# A nanobody interface on an actinomycete response regulatory domain

The starting design was a nanobody that sat with its CDR2 and CDR3 loops across the strands and flanking helices of its target, a response regulatory domain-containing protein from Actinomycetes.

Target sequence: MTNVLVLGRERHLVDASIAIITENGFQAIGVTRDEEAFALLDTGQFAAVLVGSGVEFASRPPVKRHAAPHGTVVLEARRVPMQTVQEHVRDEIVPQLRQL

Starting nanobody: QVQLVETGGGLVQPGGSLRLSCTASGFTISTYSTNWVRQAPGKGLEWLSGIIGPINITYYADSVKGRFTISRDNAKNTLYLQMNSLQPDDTAVYFCAKNKLYGFSFGPVDESDFYWGQGTQVTVSS

Predicted complex (target, then binder):
């Protein structure tokens, strides 16, 4: 089973992303703080981490550092003017998860 | 309709052991993060340990690391806490708690993030 970590700052957007990811046949866990994400990434149990668009630039290198030893793929969400968060995850993120 | 029922509390001498059980209904224990939290007399809630959602990863507060072991039996929909080397400071009501969403968190307990059991009393005394 493919495990996906979602790191974001707005709990309701994290939860909305997880709902879409789960509907598409993946297992997902969401966190809103960097230290929580680091603890989970360090377990090596995740195929991918989705980094929400609201996550600060300074937080992104440490996420990548924690993911790299385990081969965890870092996916970075974008705010697209014509898409909701749910549409972005469904149309752009889920297809990348299926290629793992 | 989420229910969590804790059992296994009681009186134990210092240095002793107890195993707490939490039987869950209304959700599948293997899908969500579930936790043990305690409240000592006159104190706030202290998060102790959790099993993280579908990936079955465990995590512990520093205060209990090495002495307490969390586990679950997915076939019985039951969460466990094995407590060893108990001391008087471990005296508390112990709660089983389910995260309301597919989240994970540690540190300060926000009661509104969880569904709670009724608790089971553990008393460590000579």
């Amino acid at each position: 089973m493919t495990n996906v970590l979602v790191l974001g700052r707005e709990r309701h957007l994290v939860d909305a992303s997880i709902a879409i990811i789960t509907e598409n046949g993946f297992q997902a866990i969401g966190v809103t703080r960097d230290e929580e994400a680091f603890a989970l990434l360090d377990t090596g149990q995740f195929a991918a981490v989705l980094v929400g668009s609201g996550v600060e630039f300074a937080s992104r290198p440490p996420v990548k550092r924690h993911a790299a030893p385990h081969g965890t793929v870092v996916l970075e969400a974008r705010r697209v003017p014509m898409q909701t968060v749910q549409e972005h995850v469904r149309d752009e993120i889920v297809p990348q998860l299926r290629q793992l | 309709q989420v229910q969590l029922v804790e059992t296994g509390g009681g009186l134990v001498q210092p240095g002793g052991s107890l195993r707490l059980s939490c039987t869950a209904s209304g959700f599948t224990i293997s899908t969500y993060s579930t936790n043990w939290v305690r409240q000592a007399p006159g104190k706030g809630l202290e998060w102790l340990s959790g099993i993280i959602g579908p990936i079955n990863i465990t995590y512990y507060a520093d205060s209990v690391k090495g002495r307490f072991t969390i586990s679950r039996d997915n076939a019985k929909n039951t969460l466990y806490l094995q407590m060893n080397s108990l001391q008087p400071d471990d005296t508390a009501v112990y709660f089983c708690a389910k995260n309301k969403l597919y989240g994970f968190s540690f540190g300060p307990v926000d009661e509104s993030d969880f569904y709670w059991g009724q608790g089971t009393q553990v008393t460590v005394s000579s």

All structures and effects on binding reported here were computed rather than measured. Residues are numbered sequentially along each chain, not by an antibody scheme.

In CDR2, I52, I55, I57 and Y59 covered a largely nonpolar target patch around I29, A39, L40, T43 and F46, while the binder's P54 met target Q27. In CDR3, Y102 and F104 formed backbone hydrogen bonds with target G30. On either side of this pairing, binder L101 lay against target R11 and D15, and binder F106 against target E35 and E36. Each candidate was compared with the baseline, the best design up to that point.

## The Q27–G30 strand and its surroundings

The first candidate changed P to R at position 54 and came out behind in the prediction. Proline had rested against target Q27 and hydrogen-bonded to it through the backbone. The variant could not be placed reliably, perhaps because the rigid proline had helped to shape CDR2.

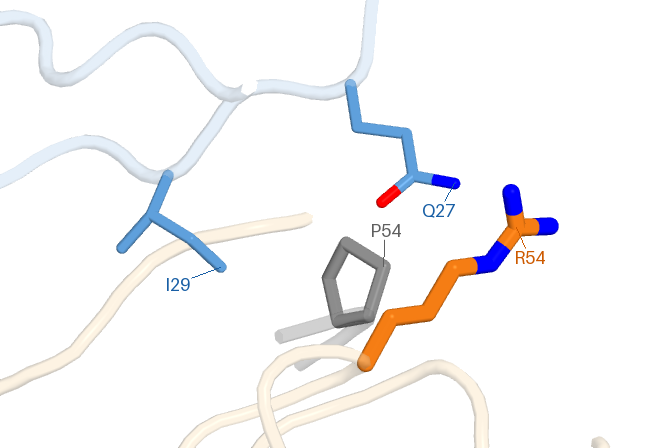
P to R at position 54 near target Q27 and I29, with the old side chain in gray, the new one in orange and target residues in blue. Each close-up shows one of several predicted models, with close polar atoms joined by dashes; only those that persist from model to model count as bonds in the text.

Changing S to D at position 33, I to V at position 57 and F to W at position 104 was strongly disfavored by the calculation. S33 had only grazed target I29, I57 had contacted target T43 and Q45, and F104 had lain against target V31 and L40. No dependable complex emerged. A charge beside nonpolar surface, a shortened side chain or an oversized ring could each have contributed.

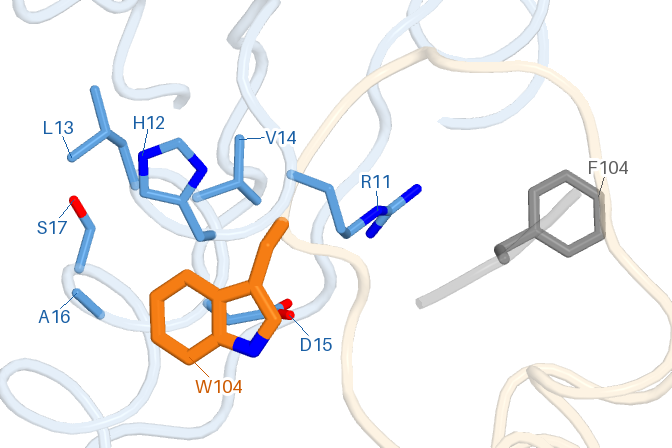
F to W at position 104, overlaid on the baseline pose, with target residues R11 through S17.

With F to E at position 106, the design fell behind in the prediction. The phenylalanine ring had covered target E35 and E36 while its backbone bonded to target R33. The new arrangement was uncertain, but a carboxylate would plausibly be repelled by the two glutamates.

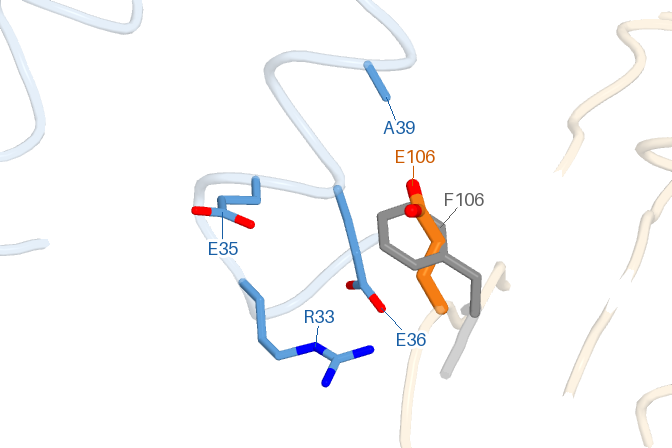
F to E at position 106 beside target R33, E35, E36 and A39.

A change of Y to L at position 102 was disfavored by the calculation. Tyrosine had leaned on target I18 and paired with the backbone of target G30. The variant had no well-defined placement, suggesting that a branched aliphatic group was a poor substitute for the flat ring.

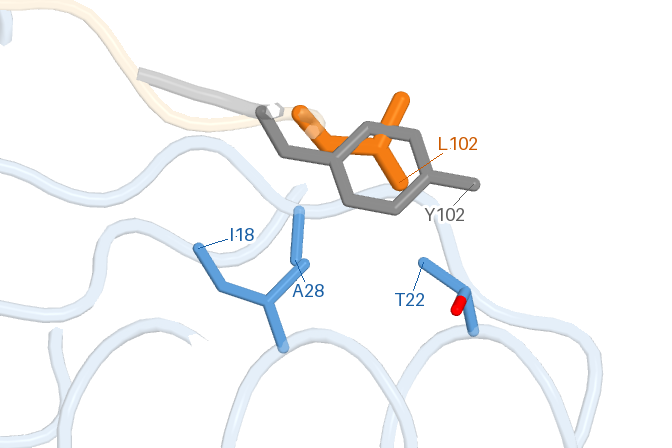
Y to L at position 102 with target I18, T22 and A28.

## The nonpolar patch and the R11 helix

The next candidate combined I to E at position 52, I to E at position 55 and I to N at position 57, and it came out far behind in the prediction. These isoleucines had respectively covered target I29 and L40, N3 and F46, and T43 and Q45. No credible binding geometry remained, probably because burying charged and polar groups on this patch would strip them of water with little compensation.

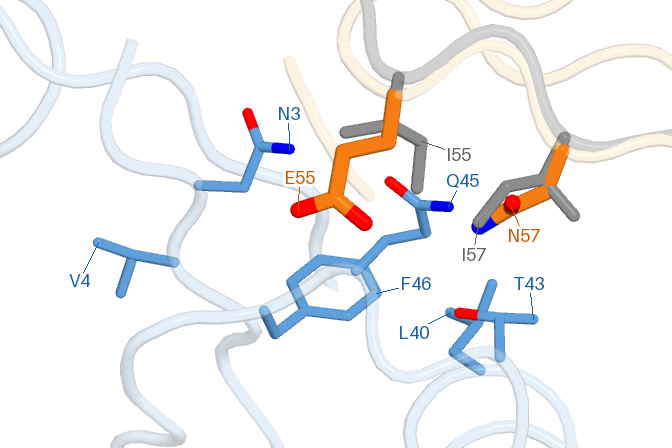
I to E at position 55 and I to N at position 57, overlaid on the baseline pose near target N3, T43, Q45 and F46.

Together, L to R at position 101, G to L at position 103 and S to T at position 105 were disfavored by the calculation. L101 had contacted target R11 and D15, whereas G103 had only brushed target R11 and G30, and S105 target E36. Without a trustworthy model of the variant, the loss could not be assigned to any one change.

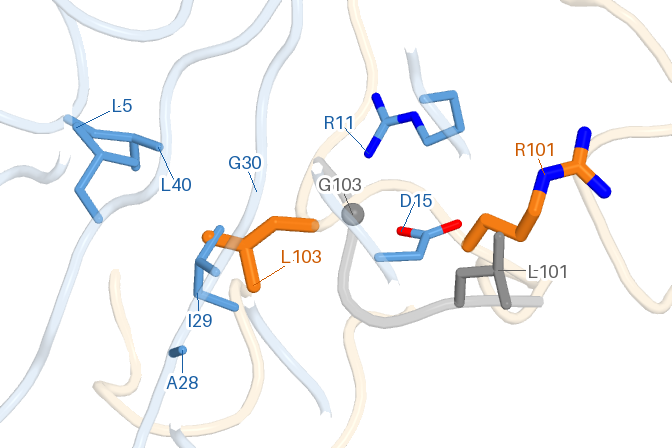
G to L at position 103 and L to R at position 101, superimposed on the baseline pose near target R11, D15 and G30.

A candidate carrying P to H at position 54, I to E at position 57 and Y to L at position 59 finished far behind in the prediction. The original residues had touched target Q27, T43, Q45 and A39, and their replacements could not be located with confidence. Loss of the proline, a charge at the rim of the patch and removal of a ring were all possible causes.

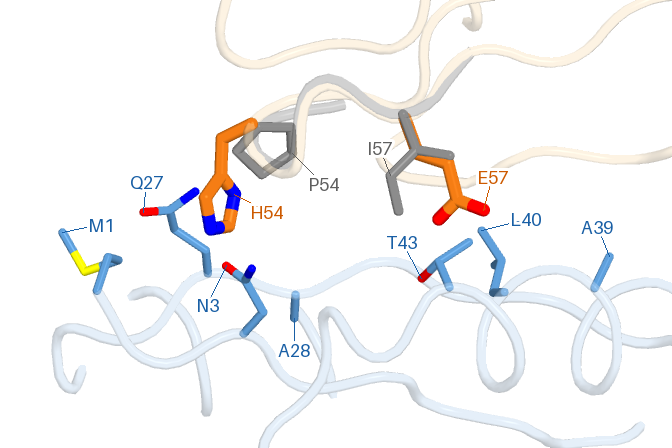
P to H at position 54 and I to E at position 57, overlaid on the baseline pose near target Q27, L40 and T43.

When I to V at position 52 was joined by Y to F at position 59 and G to P at position 103, the calculation disfavored the result. The first two changes were conservative, at sites facing target I29, L40 and A39. Proline may have distorted the binder backbone between the two residues paired with target G30, but the pose was unresolved and that change was not tested alone.

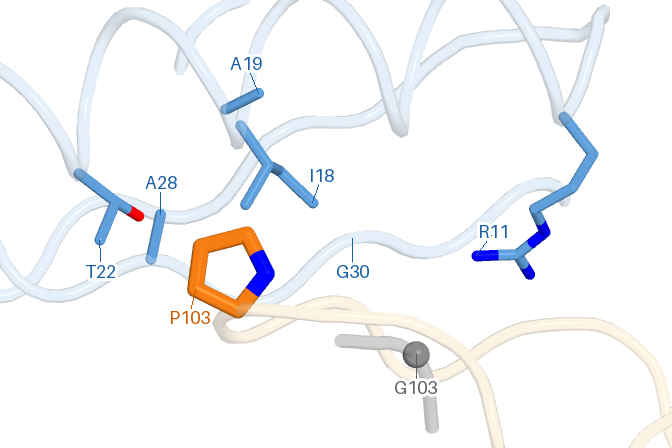
G to P at position 103, set on the baseline pose near target R11, I18 and G30.

Changing G to Q at position 103 brought the design out ahead in the prediction. Where glycine had scarcely reached the target, glutamine lay against its R11 and G30, apparently filling unused space. Binder Y102 gained packing and a backbone hydrogen bond with target D15, and binder S105 bonded to target E36, although binder F104 lost contact with target V31 and L40. This candidate became the baseline.

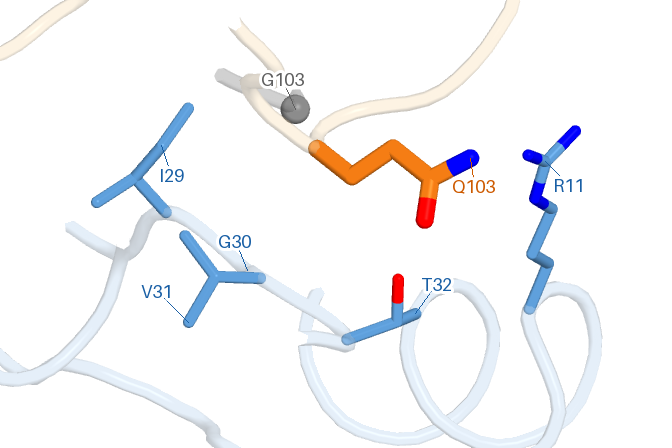
G to Q at position 103 among target R11, I29, G30 and V31.

On that background, I to E at position 55 was strongly disfavored by the calculation. Isoleucine had nestled among target N3, I29 and F46, and the glutamate variant found no convincing fit. This single change supported the inference that the site needed a nonpolar side chain.

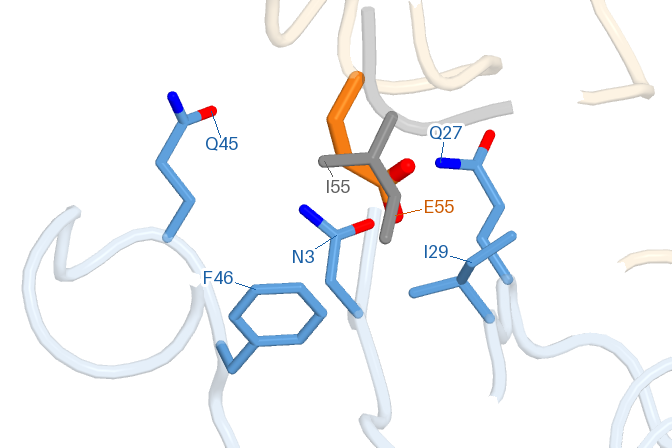
I to E at position 55, overlaid on the baseline pose near target N3, I29 and F46.

The change of Q to S at position 103 came out about level in the prediction. Serine replaced glutamine's packing with hydrogen bonds to target R11 and D15. Elsewhere, binder I57 reached target L40, but binder F106 lost contact with target E35 and binder D113 lost its salt bridge to target R11. Gains and losses seemed to cancel, and Q103 was retained.

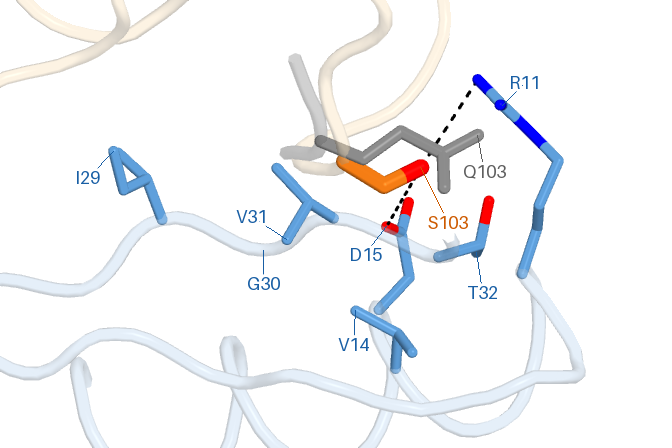
Q to S at position 103 with target R11, V14, D15 and G30.

Combining P to V at position 54, I to M at position 55 and Y to S at position 102 left the candidate far behind in the prediction. The two CDR2 residues had engaged target Q27, N3, I29 and F46, while the tyrosine had spanned target D15, I18 and A19. With both loops altered and no reliable structure, the individual contributions could not be separated.

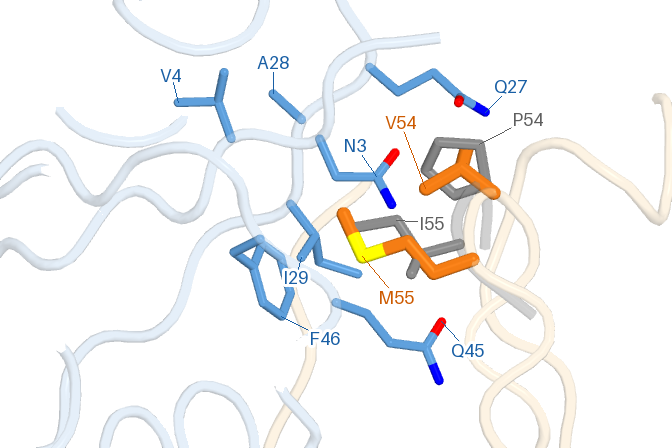
I to M at position 55 and P to V at position 54 near target N3, Q27, I29 and F46.

## The helices on either side of the strand

A change of F to S at position 106 was heavily disfavored by the calculation. Phenylalanine had stretched across target E35, E36 and A39, with backbone hydrogen bonds to target R33 and E36. The variant's position was uncertain, but since serine is uncharged, the result pointed to a cost in losing the ring itself.

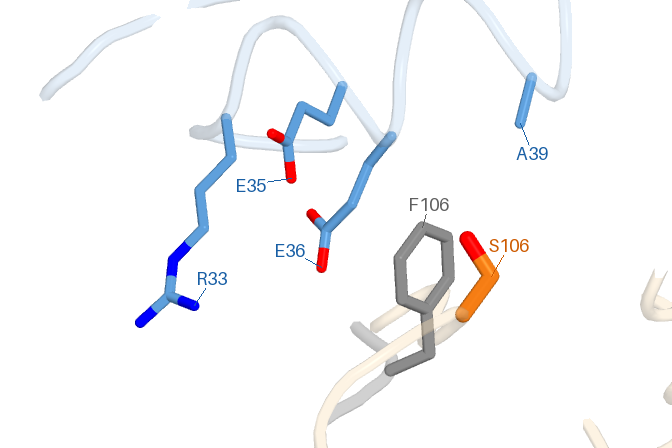
F to S at position 106 beside target R33, E35, E36 and A39.

With I to A at position 52, the candidate came out far ahead in the prediction. Isoleucine had pressed against target I29 and L40, which alanine only skimmed. Binder I57 and F104 both gained contact with target L40, while F104 lost target I29 and binder S105 lost its bond to target E36. The smaller residue may have let its neighbors settle closer, although the contacts did not fully explain so large a gain. A52 joined Q103 in the baseline.

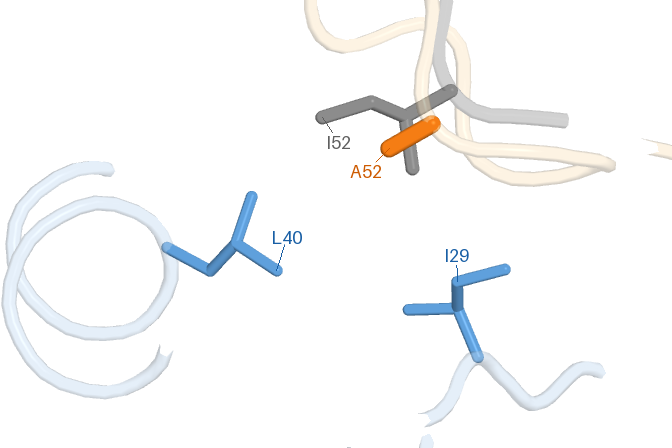
I to A at position 52 facing target I29 and L40.

The combination of L to R at position 101, Y to F at position 102 and Q to D at position 103 was favored by the calculation. R101 kept leucine's contacts and added a salt bridge to target D15. D103 exchanged glutamine's contact with target V14 and its bond to the backbone of target R11 for a salt bridge with that arginine. F102 no longer lay against target D15 but preserved the backbone bonds and the contact with target I18, and binder F104 regained target I29.

Complementary charges offered a likely explanation, though no change was isolated and R101 had also appeared in a disfavored combination. All three changes were carried into the baseline.

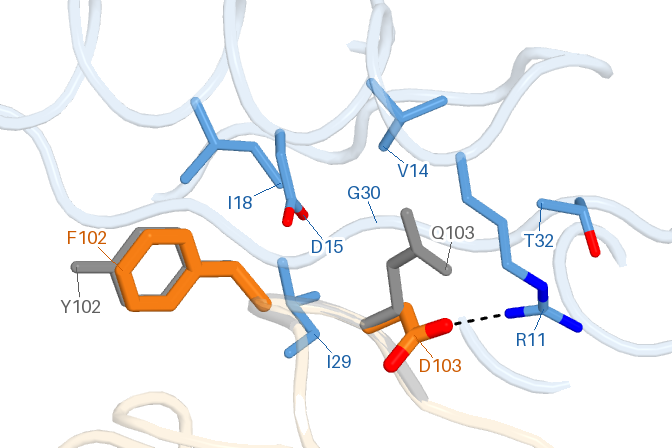
Y to F at position 102 and Q to D at position 103 near target R11, D15, I18 and G30.

Changing F to K at position 106 put the design far behind in the prediction. Lysine kept the backbone bond to target E36 but formed no salt bridge, and it lost both the ring's packing and the bond to target R33. Farther away, binder F102 lost its pairing with target G30, and binder F104 left target L40. Even beside two glutamates, a broad ring appeared to matter more than an opposite charge.

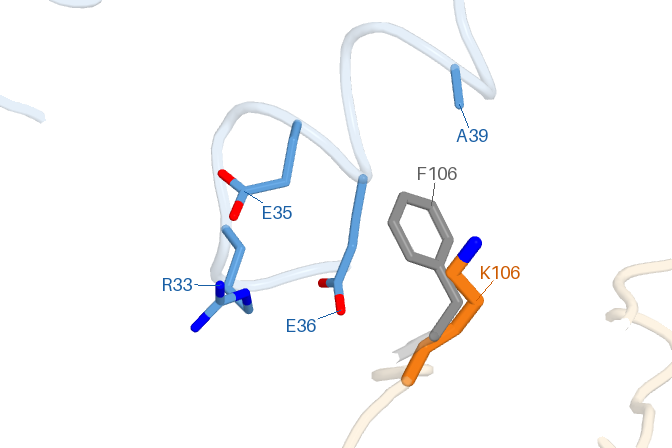
F to K at position 106 beside target R33, E35, E36 and A39.

The candidate with F to P at position 102 was strongly disfavored by the calculation. Proline touched target D15 and I18, but the backbone hydrogen bonds to target D15 and G30 disappeared, consistent with its missing amide hydrogen and restricted geometry. The disturbance seemed to spread along the loop, as binder F106 lost its contacts with target R33, E35 and A39.

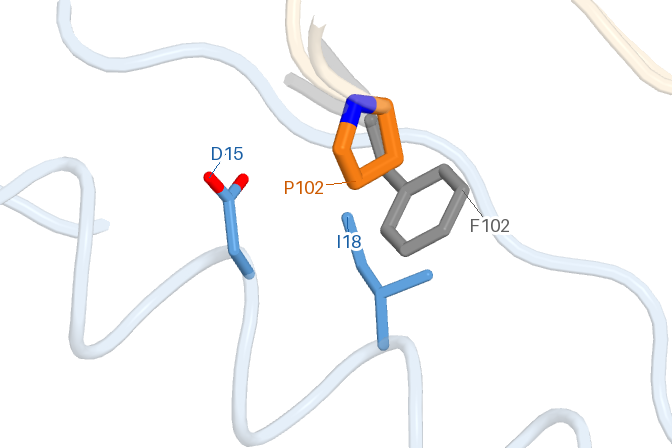
F to P at position 102 with target D15 and I18.

A change of F to V at position 102 came out far behind in the prediction. Phenylalanine had covered target I18 while bonding through its backbone to target D15 and G30, and the variant yielded no secure pose. Because valine retains an amide hydrogen, the result suggested that this position also depended on the aromatic side chain.

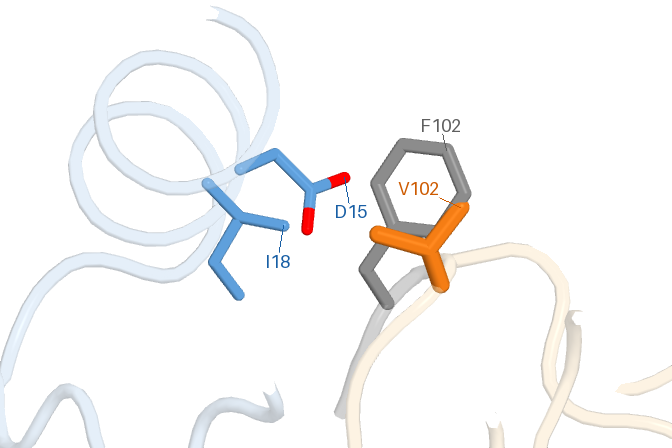
F to V at position 102, overlaid on the baseline pose near target D15 and I18.

## The interface as a whole

The best design carried I to A at position 52, L to R at position 101, Y to F at position 102 and G to D at position 103. It came out far ahead of the start in the prediction, with a confidently modelled interface.

Final nanobody: QVQLVETGGGLVQPGGSLRLSCTASGFTISTYSTNWVRQAPGKGLEWLSGIAGPINITYYADSVKGRFTISRDNAKNTLYLQMNSLQPDDTAVYFCAKNKRFDFSFGPVDESDFYWGQGTQVTVSS

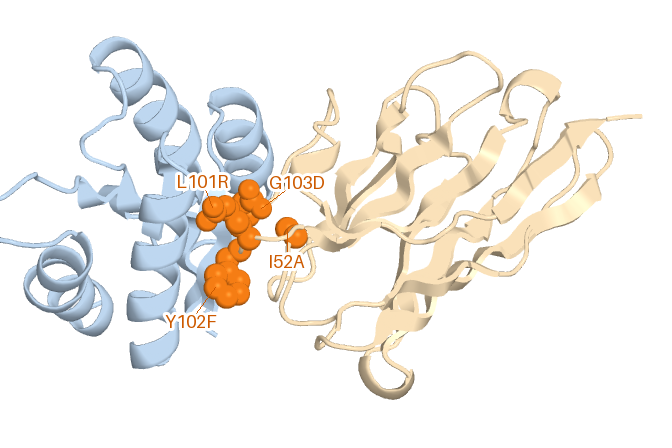
The whole final complex, with the target in pale blue, the binder in pale orange and side chains that differ from the start as orange spheres.

In CDR3, the predictions favored backbone pairing of positions 102 and 104 with target G30, supported by aromatic side chains: position 102 on target I18, F104 on target I29 and L40, and F106 across target E35, E36 and A39. Position 103 accommodated several polar residues. In the preferred combination, binder D103 and D113 formed salt bridges with target R11, and binder R101 with target D15. In CDR2, the favored arrangement had a small alanine at position 52 and isoleucines at 55 and 57 on the nonpolar patch, with P54 and Y59 retained.

The calculations argued against nonaromatic residues at 102 or 106, an acidic residue at 55 and arginine in place of the proline at 54. Overall, they favored complementary charges facing the target's R11 helix, and rings and nonpolar side chains over the rest of the site, even beside its exposed glutamates.